# Tuning an antibody against a Microvirga regulator

The target was a putative transcriptional regulator from Microvirga, possibly just one domain of it. The site consisted of helical stretches and the short loops beside them, and the binder was an antibody Fv. Every structure and every statement about binding here came from computational prediction, not measurement.

Target sequence: MHKKSPNEVDRHIGGRVKARRVTLGMSQEKLASALGITFQQIQKYEKGTNRIGASRLLQIAGILDVNFEFFFEGLPGLRAGGLTDDSLMAEFLNRSDSRRIVRGFLNLKDDEARQKVADLVDWLATSR

Starting antibody: VH: EVQLVQSGAEVKKPGASVKVSCKASGYTSTNRLVYWVRQAPGQGLEWIGEIWIYNGKKNFNEKFKSRATLTVDTSTSTAYLELSSLRSEDTAVYYCARKFRDYYWGQGTLVTVSS VL: DIQMTQSPSSLSASVGDRVTITCKASQNIEDFLAWFQQKPGKAPKGLIYSASRLSSGVPSRFSGSGSGTDFTLTISSLQPEDFATYYCQQDYGTRTTFGQGTKVEIK

Modelled complex:
């Protein structure tokens, strides 16, 4: 699979929940009780067959005594910077001209200059 | 290290209420489970109930559900058990315990119910 | 509720003996089982969690085994300080329960 699907990300997060829960010696019934849901819902979360909403995942982080990032560790494209589109950003940063552009852009000192550069890139991409 | 210090011994009359405190020191996590357990003289351990510090969620032994109230005060790291409508058979040592992989137990609080 | 049955209810042993205590659950509790030691007039002390994991500061002569419904606490070479009452506890369900206890006495 070239790009991870939502189901693959859901399975990863569920696996992380299970791994931490087991390390703490906590049953699915106990975690479910702490959240006010059924243990069947916990099973589905851990298998990745039900998506865990962000609010619920924050509650799970609190109960399992981990930071929010714990659940995303080991996902491709999210390791170092968090929430980037891994295919687009990875391709971009693999080029030396792209890295030169990034350095130059970050050295710009005002927002108007940044906007003009962004506008130029847009114009060039649509003209050619 | 977690240390749990409970309030002192109490003598109560039948029909009264008692409130036992359990203060944690050395570790202030608000995301762990507090158990309440009692032990009558010469008897084994009996679970009363539990409370999650993080969100106040509770579970009770049905035997105690109508008479027991569990609360937490996160600002002082203190959990409370209140048991109402006391009877002589409620005479016991009352323990709190907290779980973080291992268990940490308070020293116990003797509650004596006598007329 | 999940019932926990310990065996034996008491035993007599000498220093250096191997001691085995069993705990049986009324249903599958996976490995969500703890063992506690309690001396007269003292609070219980954790020995084993998750059926087989040794608690911090507990001597290696203590070990736990089992999963599902049948669990064992073993003291490989009994020491004078090990004379106490031992309890198992399940933490699988939403309502935890204890075994009735096993008293280990000096012979």

H: and L: mark the antibody's heavy and light chains, and residues without a prefix belong to the target. Numbering runs sequentially along each chain.

In the starting model, H:Glu50 and L:Asp91 formed salt bridges with Lys30. H:Trp52 rested against Met26, Lys30, Ala34 and Ile63, while L:Phe32 covered the loop from Gly25 to Ser27.

## Design 1

H:E50Q + H:F100K was predicted to be harmless but no improvement, so the starting antibody stayed. Neutral H:Gln50 replaced the salt bridge to Lys30 with a hydrogen bond. H:Phe100 had leaned on Asp65, whereas the lysine only grazed Leu24. Neither original contact appeared essential.

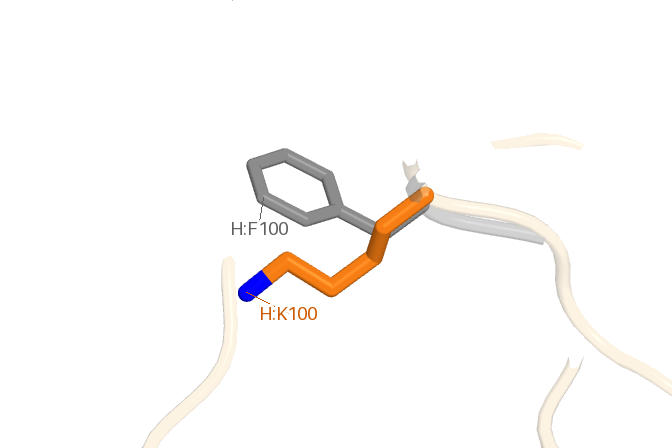
H:F100K, with the old binder overlaid on the new pose, the old side chain gray and the new orange; target residues, blue in close-ups, are too distant to appear. Here and below, any dashes link polar atoms that lie close in one sampled model; the text counts only contacts that most of the models share.

## Design 2

L:Y92K + L:G93S outperformed the start in silico and became the best design so far. L:Lys92 kept the tyrosine's backbone hydrogen bond to Ser27. L:Ser93 lost the glycine's backbone bond to Lys30 and only brushed that residue and Glu29. These contacts did not explain the gain, but both mutations were carried forward.

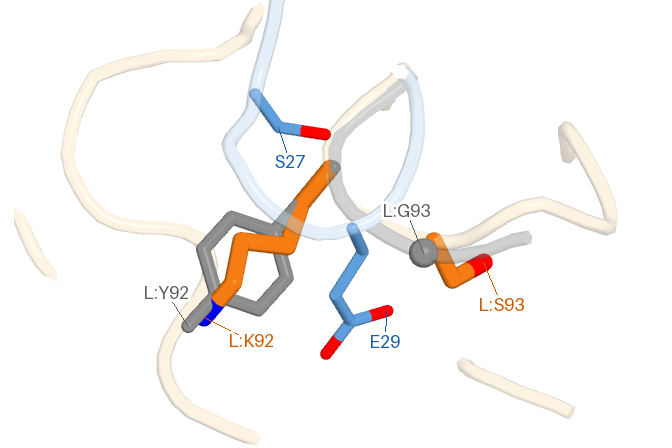
L:Y92K + L:G93S beside Ser27 and Glu29.

## Design 3

L:D91P + L:K92M was expected to reduce affinity and was dropped. Proline removed the salt bridge from L:Asp91 to Lys30, while methionine kept the backbone bond to Ser27 and added packing there. The lost charge pair, or proline's constraint on the loop, was a plausible cause.

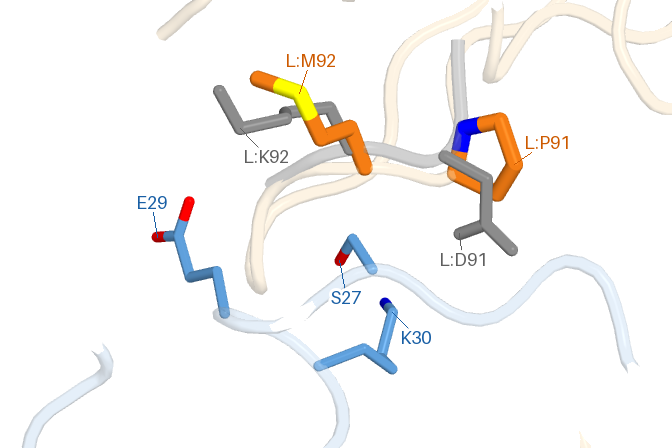
L:D91P + L:K92M with Ser27, Glu29 and Lys30.

## Design 4

H:Y27F + H:E50Q performed about like design 2 in silico and was not kept. Neither ring at H:27 made steady target contact. H:Gln50 again traded the Lys30 salt bridge for a hydrogen bond, and H:Asn59 lost its bond to Ser33. New backbone bonds from L:Thr94 to Glu29 and Lys30 may have compensated.

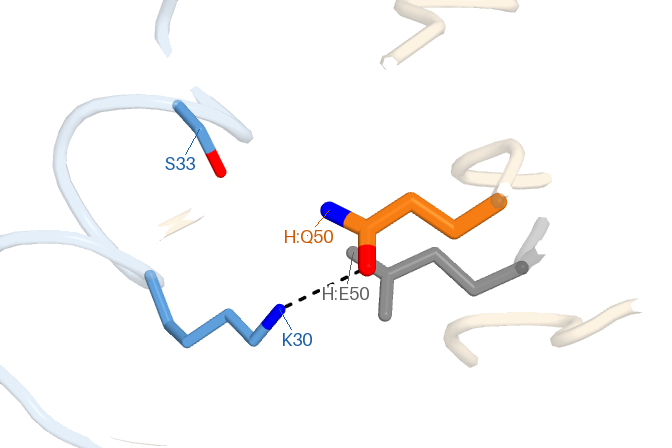
H:E50Q near Lys30 and Ser33.

## Design 5

The calculation disfavored L:F32W + L:T96L, and the pair was discarded. Tryptophan covered the same loop as phenylalanine and also reached Val22. L:Leu96, like the threonine, hardly met Lys30, and L:Lys92 gained a salt bridge to Glu29. With contacts added, the setback had no clear explanation.

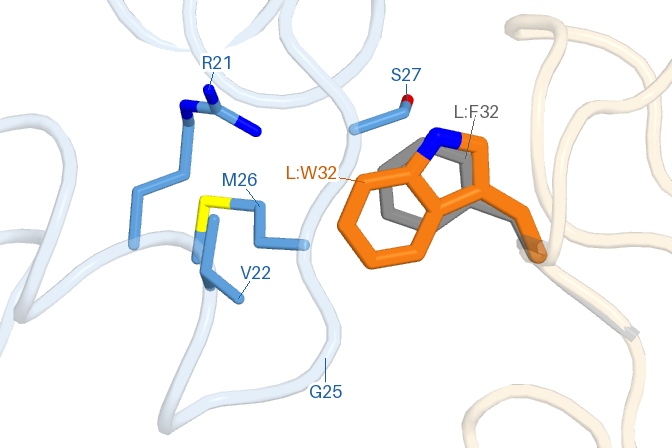
L:F32W with Arg21, Val22 and Gly25 to Ser27.

## Design 6

H:N31T + L:F32Y was predicted to be harmless, leaving design 2 in place. Threonine gave up the packing of H:Asn31 on Gly62 and Asp65, along with its hydrogen bond to the Gly62 backbone. Tyrosine, a phenylalanine with a hydroxyl, preserved the loop packing and added a hydrogen bond to Arg21. Gain and loss may have cancelled.

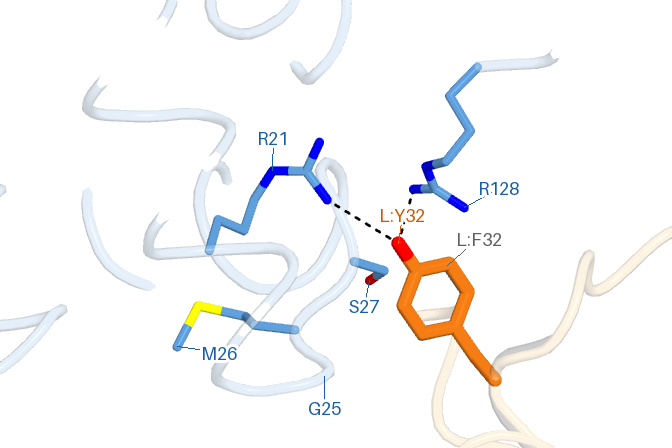
L:F32Y near Arg21 and Gly25 to Ser27, with the old binder overlaid.

## Design 7

H:L33W + L:F32V was predicted to be very harmful and was rejected. Valine scarcely reached the loop that phenylalanine had covered. H:Trp33 extended the leucine's Lys30 contact to Ser33 and Ala34, but H:Trp52 lost its packing on Met26. An uncovered loop, crowding by the new tryptophan, or both could have been responsible.

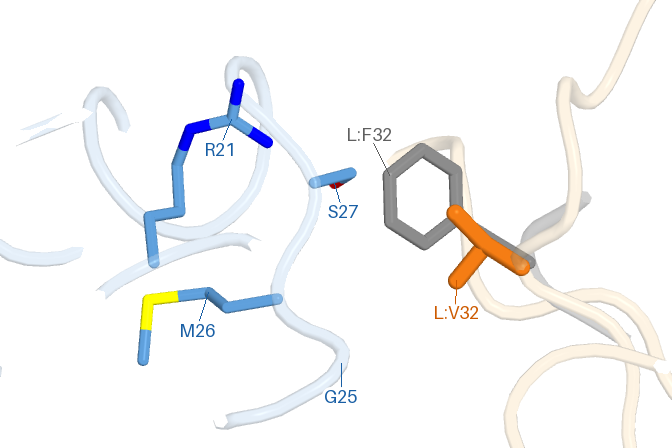
L:F32V with Arg21 and Gly25 to Ser27.

## Design 8

H:N59A + H:R101D left expected affinity about unchanged and was not adopted. Alanine could not make the hydrogen bond from H:Asn59 to Ser33, and the short aspartate only skimmed Thr23 and Leu24, where arginine had packed. These contacts seemed to contribute little.

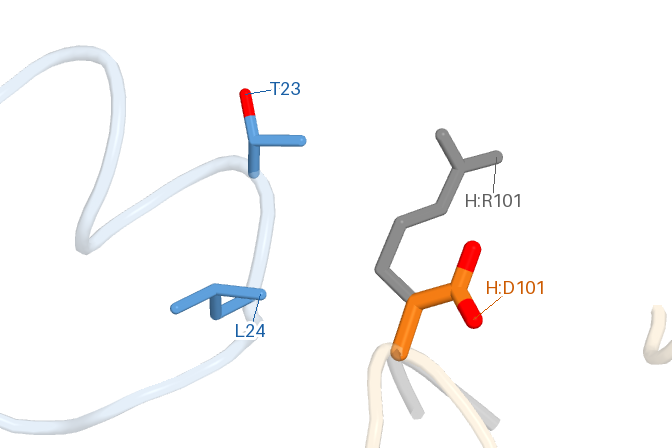
H:R101D beside Thr23 and Leu24.

## Design 9

The calculation neither favored nor disfavored H:R32K + H:R101D, so design 2 stood. Neither basic residue at H:32 held a steady target contact. H:Asp101 again loosened the packing on Thr23 and Leu24, a further sign of a tolerant position.

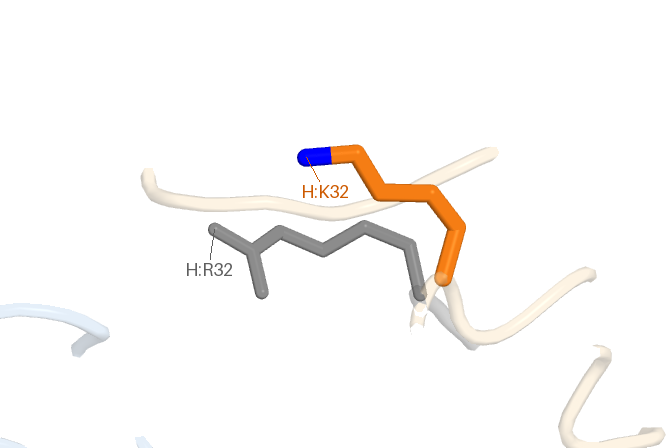
H:R32K with the old binder overlaid and no target residue close enough to draw.

## Design 10

L:K92Y + L:T94V was predicted to be harmless, without earning a place. The restored tyrosine kept the Ser27 bond, as a backbone interaction allows. Valine, similar in shape to threonine, still lay against Glu29 and Ser33 and added backbone bonds to Glu29 and Lys30. Lysine at L:92 thus looked dispensable, at least alongside this valine.

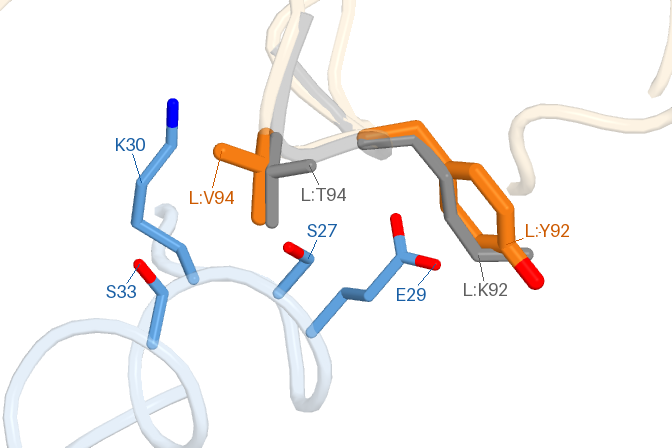
L:K92Y + L:T94V with Ser27, Glu29, Lys30 and Ser33, the old binder overlaid.

## Design 11

H:Y27T + L:T96Y roughly matched the best design so far in silico and was set aside. H:27 still had no steady target contact. L:Tyr96 packed against Lys30, which threonine had only grazed, and L:Thr94 gained a backbone bond to it. Extra bulk beside this lysine apparently offered little.

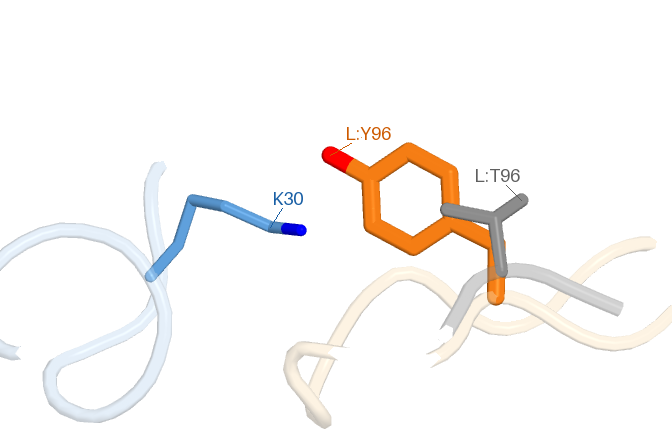
L:T96Y next to Lys30.

## Design 12

H:Y54V + L:K92V was expected to make little difference to affinity and was not retained. H:Tyr54 had rested on Gly62 and Ile63, whereas valine just reached Ile63. L:Val92 kept the backbone bond to Ser27 and added packing there, possibly offsetting the lost ring.

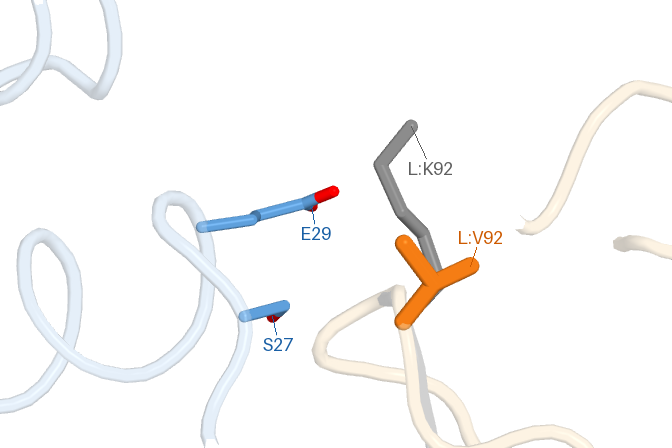
L:K92V beside Ser27 and Glu29.

## Design 13

L:F32S + L:K92Y underperformed design 2 in silico and was dropped. Small, polar serine reduced the phenylalanine's loop packing to a faint contact with Ser27, while L:Tyr92 kept its backbone bond. Because L:K92Y had been tolerated in design 10, the missing ring was the likelier cause.

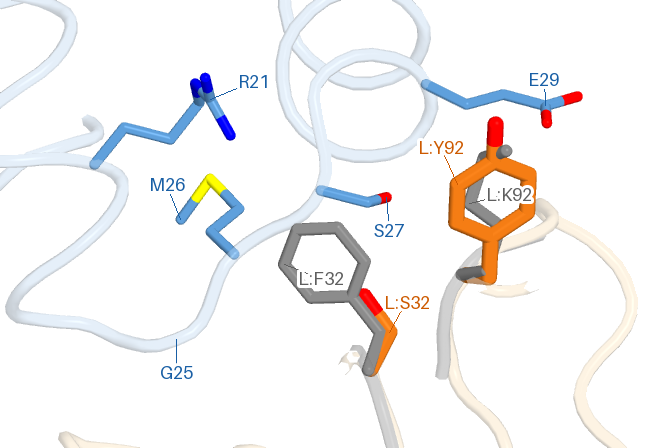
L:F32S + L:K92Y with Arg21, Gly25 to Ser27, and Glu29.

## Design 14

H:K57R + L:T96D was expected to enhance affinity and became the best design so far. H:Lys57 had only brushed Ser33 and Ala34, but arginine settled against Ala34 and Leu35. L:Asp96 turned a marginal contact with Lys30 into a salt bridge. A negative charge may have suited this lysine better than leucine or tyrosine had, although the arginine's share could not be separated. Both mutations were carried forward.

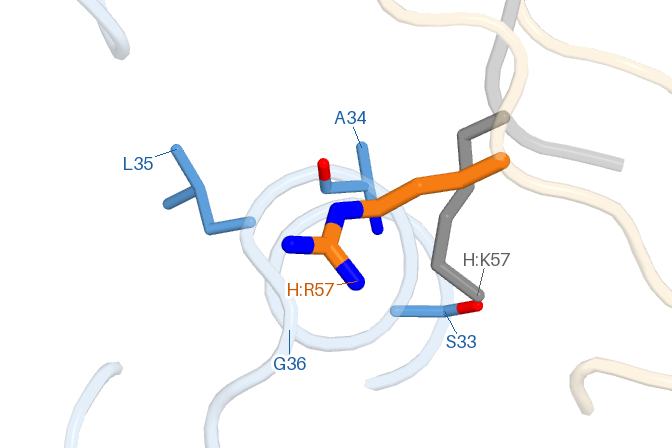
H:K57R with Ser33, Ala34, Leu35 and Gly36.

## Design 15

H:N31S + L:I29V was predicted to be harmless relative to design 14, which kept its place. Serine lost the asparagine's packing and hydrogen bond at Gly62, but H:Arg32 picked up a bond to the same backbone, perhaps standing in. Neither residue at L:29 made steady target contact.

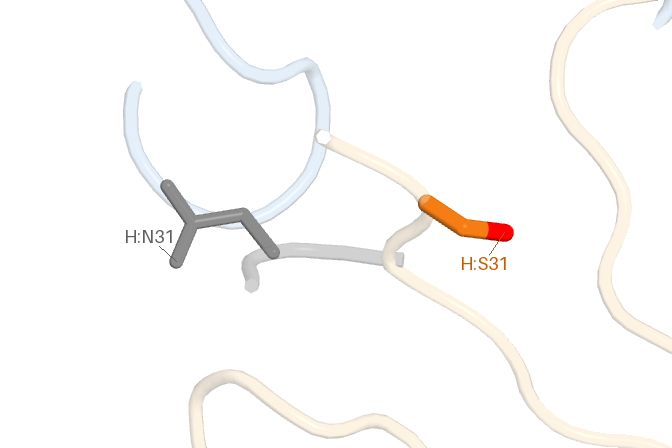
H:N31S with the old binder overlaid and no target residue near enough to show.

## Design 16

H:W52F + L:F32Y came out about level with design 14 in silico and was not kept. The smaller ring at H:52 retained Ala34 but lost Met26 and Ile63. L:Tyr32 again covered the loop and hydrogen-bonded to Arg21, which may have balanced the lost hydrophobic contact.

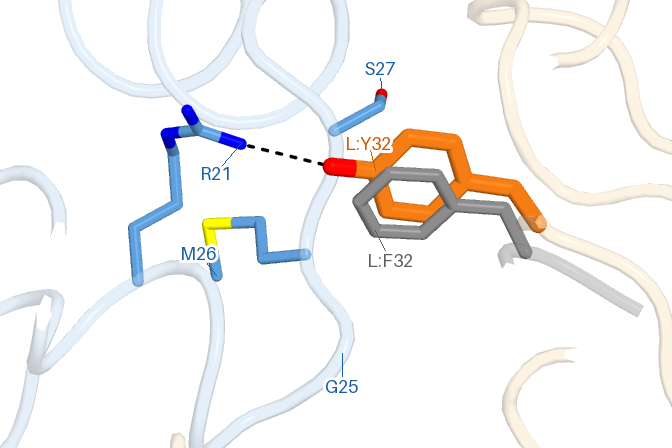
L:F32Y with Arg21 and Gly25 to Ser27.

## The resulting antibody

Design 14 was the best overall, carrying H:K57R + L:Y92K + L:G93S + L:T96D. It outperformed the start in silico, and its interface was predicted with moderate confidence.

Final sequence: VH: EVQLVQSGAEVKKPGASVKVSCKASGYTSTNRLVYWVRQAPGQGLEWIGEIWIYNGRKNFNEKFKSRATLTVDTSTSTAYLELSSLRSEDTAVYYCARKFRDYYWGQGTLVTVSS VL: DIQMTQSPSSLSASVGDRVTITCKASQNIEDFLAWFQQKPGKAPKGLIYSASRLSSGVPSRFSGSGSGTDFTLTISSLQPEDFATYYCQQDKSTRDTFGQGTKVEIK

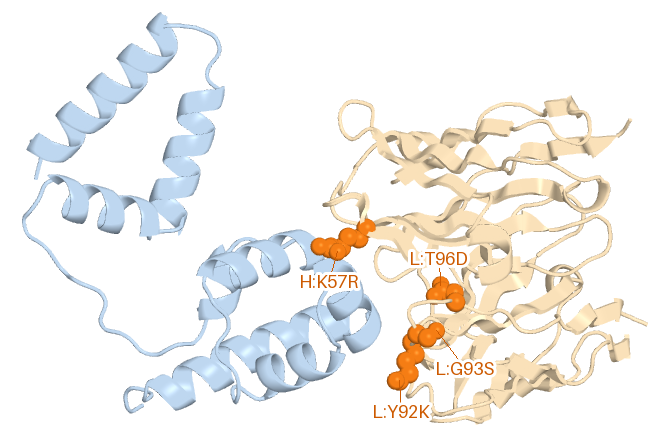
The whole final complex, with the target pale blue, the antibody pale orange and side chains that differ from the start as orange spheres.

## What this target wants

The predictions favored acidic side chains around Lys30. H:Glu50 and L:Asp96 supplied the final salt bridges, although glutamine at H:50 had been tolerated earlier. They also favored a medium-sized aromatic ring at L:32, phenylalanine or tyrosine, over Gly25 to Ser27.

On the helices, the favored model placed aromatic H:Trp52 against Met26, Ala34 and Ile63, and long H:Arg57 against Ala34 and Leu35. That arginine was only ever tested with L:Asp96. H:Asn55 and H:Lys99 hydrogen-bonded to the target's backbone but were never varied. L:92 held Ser27 through its own backbone and accepted several side chains.

The calculation disfavored designs with valine, serine or tryptophan at L:32, proline at L:91, leucine at L:96 or tryptophan at H:33. Each came as half of a pair, so individual blame remained uncertain. The most consistent predicted warning was against replacing the ring at L:32 with a small side chain.